The target is a helix-turn-helix transcriptional regulator from Nocardiaceae.

Target sequence: MTQDEPKMGHGLGAEMPQSGVRGFSPQALDDAMRRKGAGRDDLADAIGVSRQSVGSWVAGRSVPTPALLVSAARWLDLSPADLAPVPADRLRIADLRVRAGLTQREAAEALDVGSTTITEVERGRRQFKSELGERMAEIYGVDYSIIDAAWKRTVAARQARLDSL

Starting design, a 71-residue minibinder: FEERLEEAKRLIEEFQARLARTPLNSGKRRRMEGYSRILVFSLRMAREEGSEKKLEKVFRFIARFRERLAQ

The two are predicted to dock like this:
């Protein structure tokens, strides 16, 4: 189930809605803005959001969507990975897509699969054959072994969540 | 179909030439590299299947990425 509102409690197991970017670093965003000499209103105007939204991101109160993260990175002349630096040994399938600068819809289009396929793979609910894995490797720009490792982490994360219910 | 396929190929080759001239270690370069992977894959699929639908997808990506790079 897609959730835009947080669950009861503060943050355990109730991370940002699935539209938000895992590993987003408020500090990385703030540092990048300072290097560019950009205020919150400058970035907000550039990517079409409110100053309050940018302020919330910098303060760590909310997380940008993948599309907005990509837009912010583009304006700051960075890659999405610079703003969401997930360690290499913690990458999941969704992280690889975001680092490639793609929304789920765009990834489905590029990989020539249904949007549901992308969503369910990223949730660890749907296995995929090596053919799709090879396409992901090509489109996301990583070795197949990285796709395989990220998939295992994606499945493990789902299992851990199920075990905690 | 064949004429449009050749047109798409030409546009992608032009994109790749522009990419080759874009400075390494820049955000723009990294974005263009990602776009290039998508374009090459999409063109290959359209060609291998002879699919007009997939060829239209190639042109949509070309237009979309050109627009993004112009911003």
């Amino acid at each position: 189930m897609t959730q835009d509102e947080p669950k009861m409690g503060h943050g355990l197991g109730a991370e940002m809605p699935q539209s938000g970017v895992r590993g987003f670093s408020p500090q990385a965003l703030d540092d990048a803005m300072r290097r560019k000499g950009a205020g919150r209103d400058d970035l907000a105007d550039a990517i079409g959001v409110s100053r309050q939204s940018v302020g919330s991101w910098v303060a760590g109160r909310s997380v940008p969507t993948p599309a907005l993260l990509v837009s912010a990175a583009r304006w700051l002349d960075l890659s999405p990975a610079d703003l969401a630096p997930v360690p290499a040994d913690r990458l999941r399938i969704a992280d690889l897509r975001v680092r490639a600068g793609l929304t789920q819809r765009e990834a489905a289009e590029a990989l020539d699969v249904g949007s549901t396929t992308i969503t369910e793979v990223e949730r660890g609910r749907r296995q995929f054959k090596s053919e799709l894995g090879e396409r992901m490797a090509e489109i996301y720009g990583v070795d197949y072994s990285i796709i395989d490792a990220a998939w295992k982490r994606t499945v493990a994360a789902r299992q851990a969540r199920l075990d905690s219910l | 179909f064949e004429e449009r396929l050749e047109e798409a190929k030409r546009l992608i080759e032009e994109f790749q030439a522009r990419l080759a001239r874009t400075p390494l270690n820049s955000g723009k370069r990294r974005r263009m590299e990602g776009y290039s992977r998508i374009l090459v894959f999409s063109l290959r699929m359209a060609r291998e299947e002879g699919s007009e639908k997939k060829l239209e997808k190639v042109f949509r990506f070309i237009a979309r990425f050109r627009e993004r790079l112009a911003q």

The target's site includes nonpolar Leu102, Ala110 and Ile139, acidic Asp77, Asp82, Glu106, Glu109, Asp112 and Glu138, and basic Arg74 and Arg135. All structures and outcomes here are computed, not measured. Each variant is made from the best design so far, the incumbent, and its mutations carry forward only if it outranks that design.

Is the binder predicted to hold on as well after changing isoleucine 38 to valine and phenylalanine 61 to isoleucine? Ile38, in helix 2, rests against the target's Leu102, Ala110 and Ile139; Phe61, in helix 3, against Glu109 and Ala110.

Prediction: No, it holds on far less well, and no reliable complex emerges. The smaller side chains may leave the nonpolar patch poorly covered.

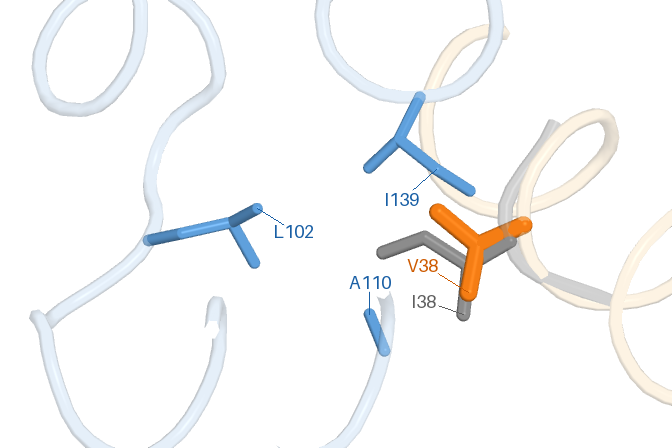
Isoleucine 38 to valine, overlaid on the incumbent's pose, with the old side chain gray, the new orange, and target Leu102, Ala110 and Ile139 blue. The close-ups each come from a single predicted structure, whose polar contacts are dashed; the discussion ignores those that don't recur across predictions.

How does predicted affinity change with arginine 37 to glutamate and isoleucine 38 to leucine? In helix 2, Arg37 hydrogen-bonds to the backbone of target Ile139 and touches Gly141, while Ile38 covers the nonpolar patch.

Prediction: Affinity falls steeply, and the binder's placement is uncertain. Glutamate cannot donate that hydrogen bond and leucine branches differently; either could be responsible.

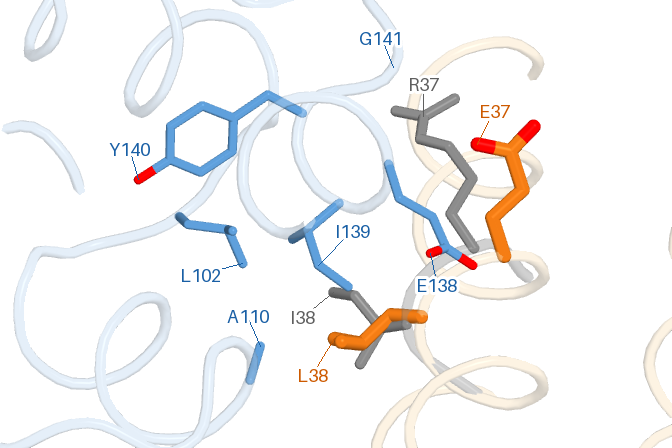
Arginine 37 to glutamate and isoleucine 38 to leucine, overlaid near target Leu102, Ala110, Ile139 and Gly141.

Are glutamine 16 to methionine and lysine 57 to serine expected to be deleterious? Gln16, in helix 1, has no lasting target contact. Lys57, in helix 3, forms a salt bridge with target Asp112 and hydrogen-bonds to the Glu109 backbone.

Prediction: Yes, the pair is highly deleterious and yields no dependable pose. Short, neutral serine probably cannot replace the lysine's links.

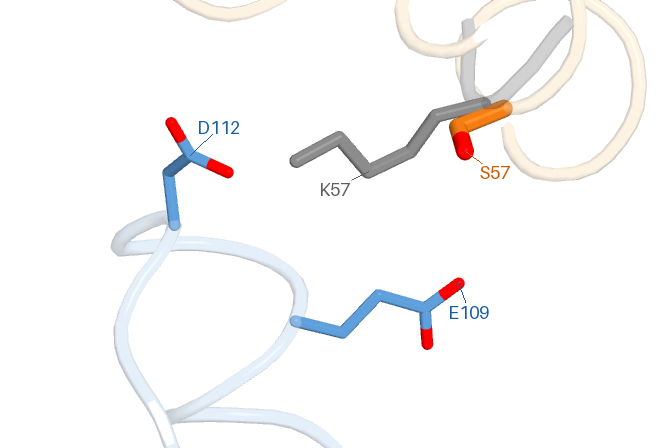
Lysine 57 to serine, overlaid near target Glu109 and Asp112.

Would arginine 37 to leucine with phenylalanine 41 to tyrosine weaken modelled binding? Arg37 bonds to the target's backbone, and Phe41, a helical turn along, lies against target Arg135, Glu138 and Ile139.

Prediction: Yes, greatly, and the complex is poorly defined. Leucine's side chain cannot hydrogen-bond, and tyrosine's hydroxyl may be hard to accommodate.

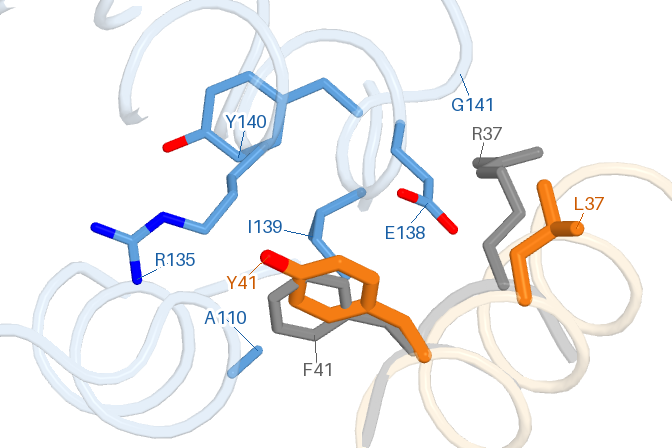
Arginine 37 to leucine and phenylalanine 41 to tyrosine, overlaid near target Arg135, Glu138, Ile139 and Gly141.

Is computed binding better or worse after arginine 37 to phenylalanine and lysine 54 to aspartate? Arg37 meets target Ile139 and Gly141; Lys54, in helix 3, pairs with target Asp112.

Prediction: Far worse, apparently, with no convincing placement. Phenylalanine cannot supply the arginine's hydrogen bond, and aspartate probably repels Asp112.

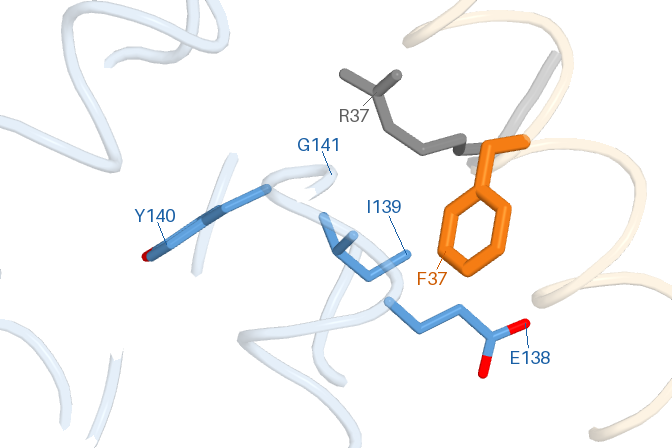
Arginine 37 to phenylalanine, overlaid near target Ile139, Tyr140 and Gly141.

Do arginine 30 to tyrosine and arginine 44 to lysine, both in helix 2, affect predicted binding? Arg30 touches target Ser79 and pairs with Asp82; Arg44 pairs with target Glu138.

Prediction: They seem to: binding weakens sharply, and the pose is unreliable. Lysine keeps its positive charge, so suspicion leans toward neutral tyrosine, though neither mutation is tested alone.

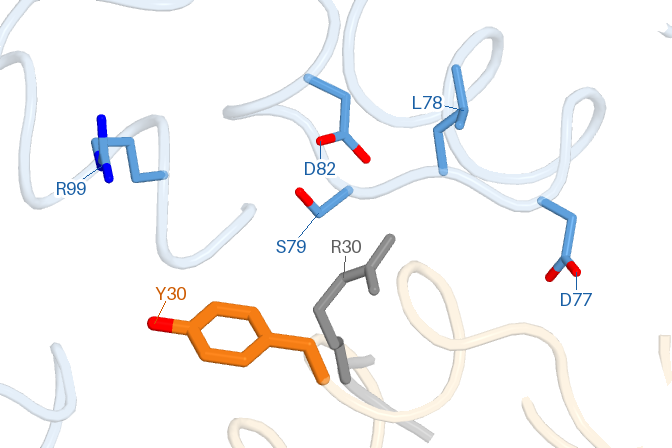
Arginine 30 to tyrosine, overlaid near target Ser79, Asp82 and Arg99.

Is the binder expected to hold on as well with serine 26 to isoleucine and arginine 31 to aspartate? Early in helix 2, Ser26 grazes target Asp77 and Arg31 lies against target Arg74.

Prediction: No, it holds on less well. Ile26 makes no lasting contact, and Asp31 meets target Ser79. Binder Asn25 and Tyr35 gain hydrogen bonds to the target's Asp77 backbone and Arg74, respectively, but binder Arg30 and Arg60 lose their salt bridges to Asp82 and Glu109. The losses may outweigh the gains.

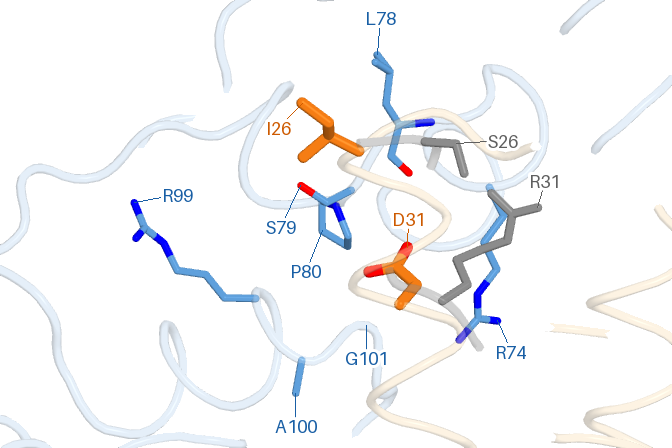
Serine 26 to isoleucine and arginine 31 to aspartate, near target Arg74, Ser79 and Gly101.

What happens to predicted affinity with glycine 27 to asparagine and arginine 64 to tyrosine? Gly27, in helix 2, brushes target Asp77 and Leu78; Arg64, in helix 3, pairs with target Glu109.

Prediction: Affinity drops a long way, with no trustworthy complex. Asparagine may crowd the target's loop, and tyrosine cannot keep the salt bridge.

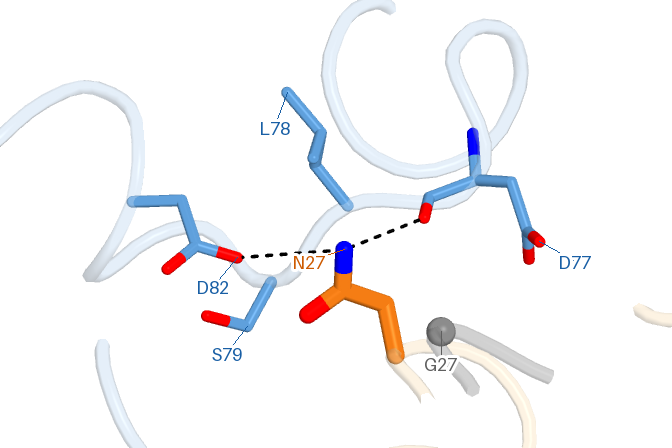
Glycine 27 to asparagine, near target Asp77, Leu78, Ser79 and Asp82.

Are glycine 27 to arginine and phenylalanine 61 to threonine deleterious to modelled binding? Gly27 skims the target's Asp77 loop, and Phe61 covers target Glu109 and Ala110.

Prediction: Yes, severely, and the binder cannot be placed with confidence. Added bulk at binder position 27 or the missing ring at 61 would each fit the earlier results.

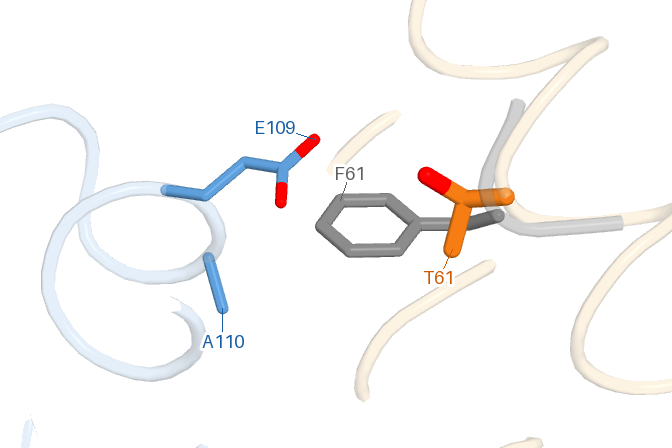
Phenylalanine 61 to threonine, overlaid near target Glu109 and Ala110.

Would predicted binding be better or worse after asparagine 25 to glycine and phenylalanine 65 to tyrosine? Neither Asn25, in a binder loop, nor Phe65, in helix 3, consistently touches the target.

Prediction: Better, and this variant becomes the incumbent, carrying both mutations forward. Neither new residue engages the target steadily, so the contacts do not explain the gain.

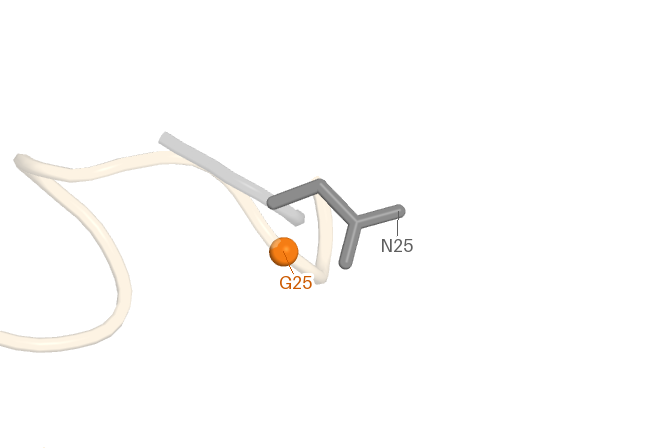
Asparagine 25 to glycine, with no target residue close enough to draw.

Do arginine 44 to asparagine and glutamine 71 to methionine affect computed binding? Arg44 pairs with target Glu138; Gln71, at the binder's end, has no regular partner on the target.

Prediction: They seem to: binding weakens. Neither new residue makes a lasting contact. Binder Met45 now meets target Asp112 and binder Glu49 no longer sits near that like charge, but this apparently does not offset the lost salt bridge.

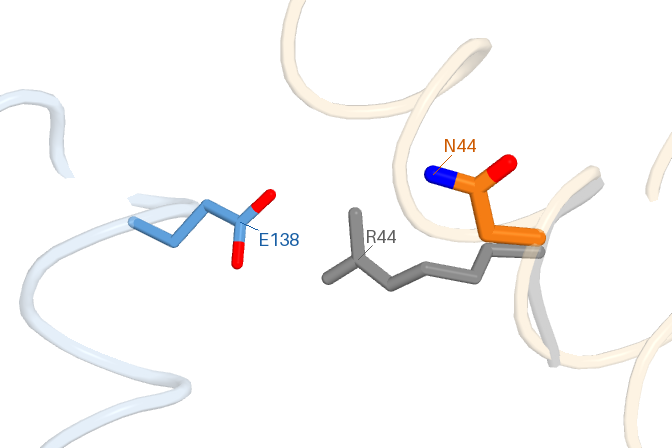
Arginine 44 to asparagine, near target Glu138.

Does the modelled hold stay as strong with valine 58 to leucine and arginine 68 to glutamine, both in helix 3? Val58 has no persistent target contact. Arg68 pairs with target Glu106 but also lies against the similarly charged Arg74.

Prediction: No, it is weaker. Gln68 only grazes Arg74, binder Lys57 settles against target Glu109, and binder Glu49 is again clear of Asp112. The lost salt bridge or altered packing within the binder could be the cause.

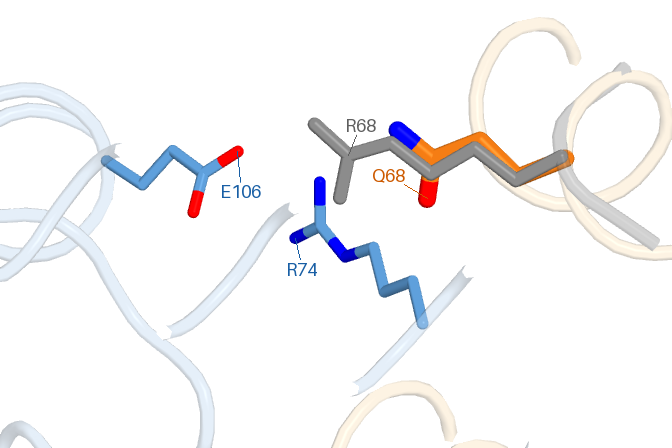
Arginine 68 to glutamine, near target Arg74 and Glu106.

How does predicted affinity respond to arginine 30 to leucine and methionine 45 to histidine? Arg30 engages target Ser79 and Asp82; Met45, in helix 2, makes no consistent target contact.

Prediction: Affinity falls. Leu30 just brushes Ser79, while His45 meets target Asp112 and binder Glu49 leaves it. Losing the Asp82 salt bridge is a plausible cause, though histidine may contribute.

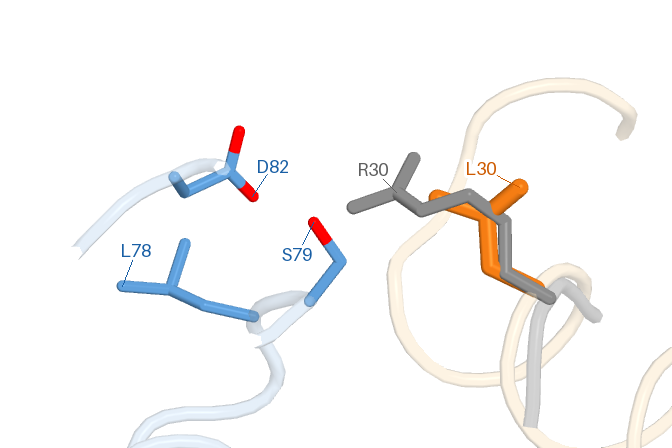
Arginine 30 to leucine, near target Leu78, Ser79 and Asp82.

Are lysine 57 to glutamate and glutamine 71 to arginine predicted to be deleterious? Lys57 links to target Glu109 and Asp112, whereas Gln71 stays out of the interface.

Prediction: Yes, strongly, with no credible pose. Glutamate is probably repelled by these acidic neighbours.

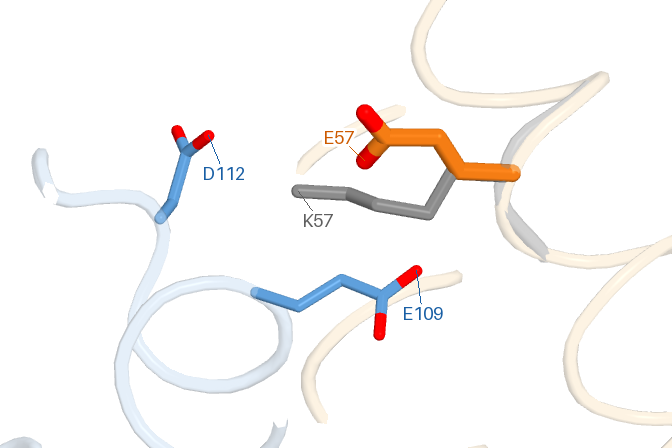
Lysine 57 to glutamate, overlaid near target Glu109 and Asp112.

Would lysine 57 to serine with glutamine 71 to arginine be expected to bind less well than the incumbent? Of the old residues, only Lys57 steadily contacts the target, at Glu109 and Asp112.

Prediction: Yes, far less well. Neither new residue keeps a target contact, and separating binder Glu49 from Asp112 does not rescue the variant. Since neutral serine also fares badly, losing lysine's interactions probably matters even without added repulsion.

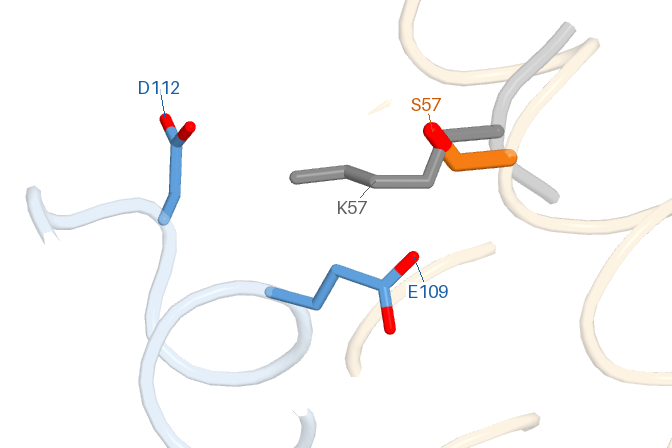
Lysine 57 to serine, near target Glu109 and Asp112.

Is modelled binding better or worse after lysine 28 to arginine and arginine 68 to alanine? Lys28, in helix 2, hydrogen-bonds through its backbone to target Asp77; Arg68 contacts target Glu106 and Arg74.

Prediction: Better, and both mutations pass into the new incumbent. The pose shifts, with Arg28 skimming Asp77 and Ala68 out of steady contact. Binder Ser26 gains a hydrogen bond to target Asp82, and binder Tyr35 settles on Leu102. Binder Arg31 gives up a salt bridge with Asp77 and nears positive Arg74, while binder Glu49 leaves Asp112. The glutamine variant also lacks Arg68 yet ranks worse, so the shifted fit may matter more than relief of repulsion. Neither mutation can be credited alone.

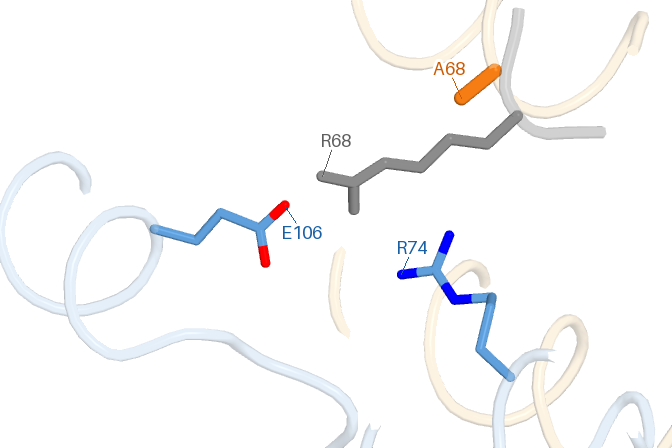
Arginine 68 to alanine, with target Arg74 and Glu106.

Do serine 26 to histidine and arginine 37 to tyrosine affect predicted binding? Ser26 hydrogen-bonds to target Asp82. Arg37 now bonds to the backbones of target Ala100 and Ile139 and lies along Ile139, Tyr140 and Gly141.

Prediction: They seem to: binding weakens greatly, and the complex becomes uncertain. The rings probably cannot reproduce the hydrogen-bond geometry of small serine and long, flexible arginine.

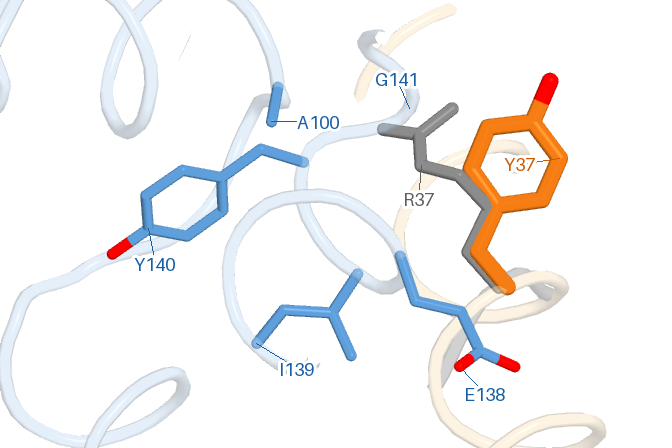
Arginine 37 to tyrosine, overlaid near target Ala100, Ile139, Tyr140 and Gly141.

The best design overall combines asparagine 25 to glycine, lysine 28 to arginine, phenylalanine 65 to tyrosine and arginine 68 to alanine. It is predicted to bind far better than the start, with a confidently modelled interface.

Final sequence: FEERLEEAKRLIEEFQARLARTPLGSGRRRRMEGYSRILVFSLRMAREEGSEKKLEKVFRFIARYREALAQ

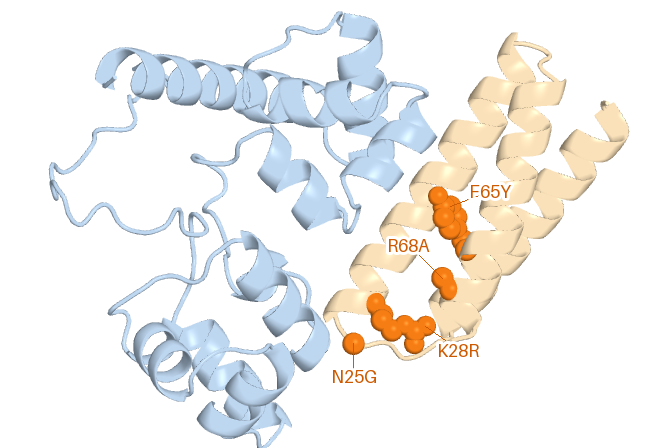
The whole final complex, with the target pale blue, the binder pale orange and side chains that differ from the start as orange spheres.

The predictions favor a nonpolar centre on the binder: Ile38 on target Leu102, Ala110 and Ile139, flanked by the rings of Phe41 near Ile139 and Phe61 over Glu109 and Ala110. Binder Tyr35 extends this contact to Leu102 and Glu106. Around it, they favor long, positive side chains facing the target's acids: Arg30 for Asp82, Arg44 for Glu138, Lys54 and Lys57 for Asp112, and Arg64 for Glu109. They also favor Arg37 for hydrogen bonds to the target's backbone, and small Ser26 and Gly27 beside the stretch from target Asp77 to Asp82.

Because the mutations come in pairs, single-position lessons remain inferences, best supported at binder positions 37 and 57, where every replacement accompanies a large predicted loss. The predictions argue against shrinking the nonpolar centre, enlarging positions 26 and 27, or neutralizing or reversing those positive charges. Not every salt bridge appears necessary, however: at binder position 68, near target Arg74, the best design has only alanine.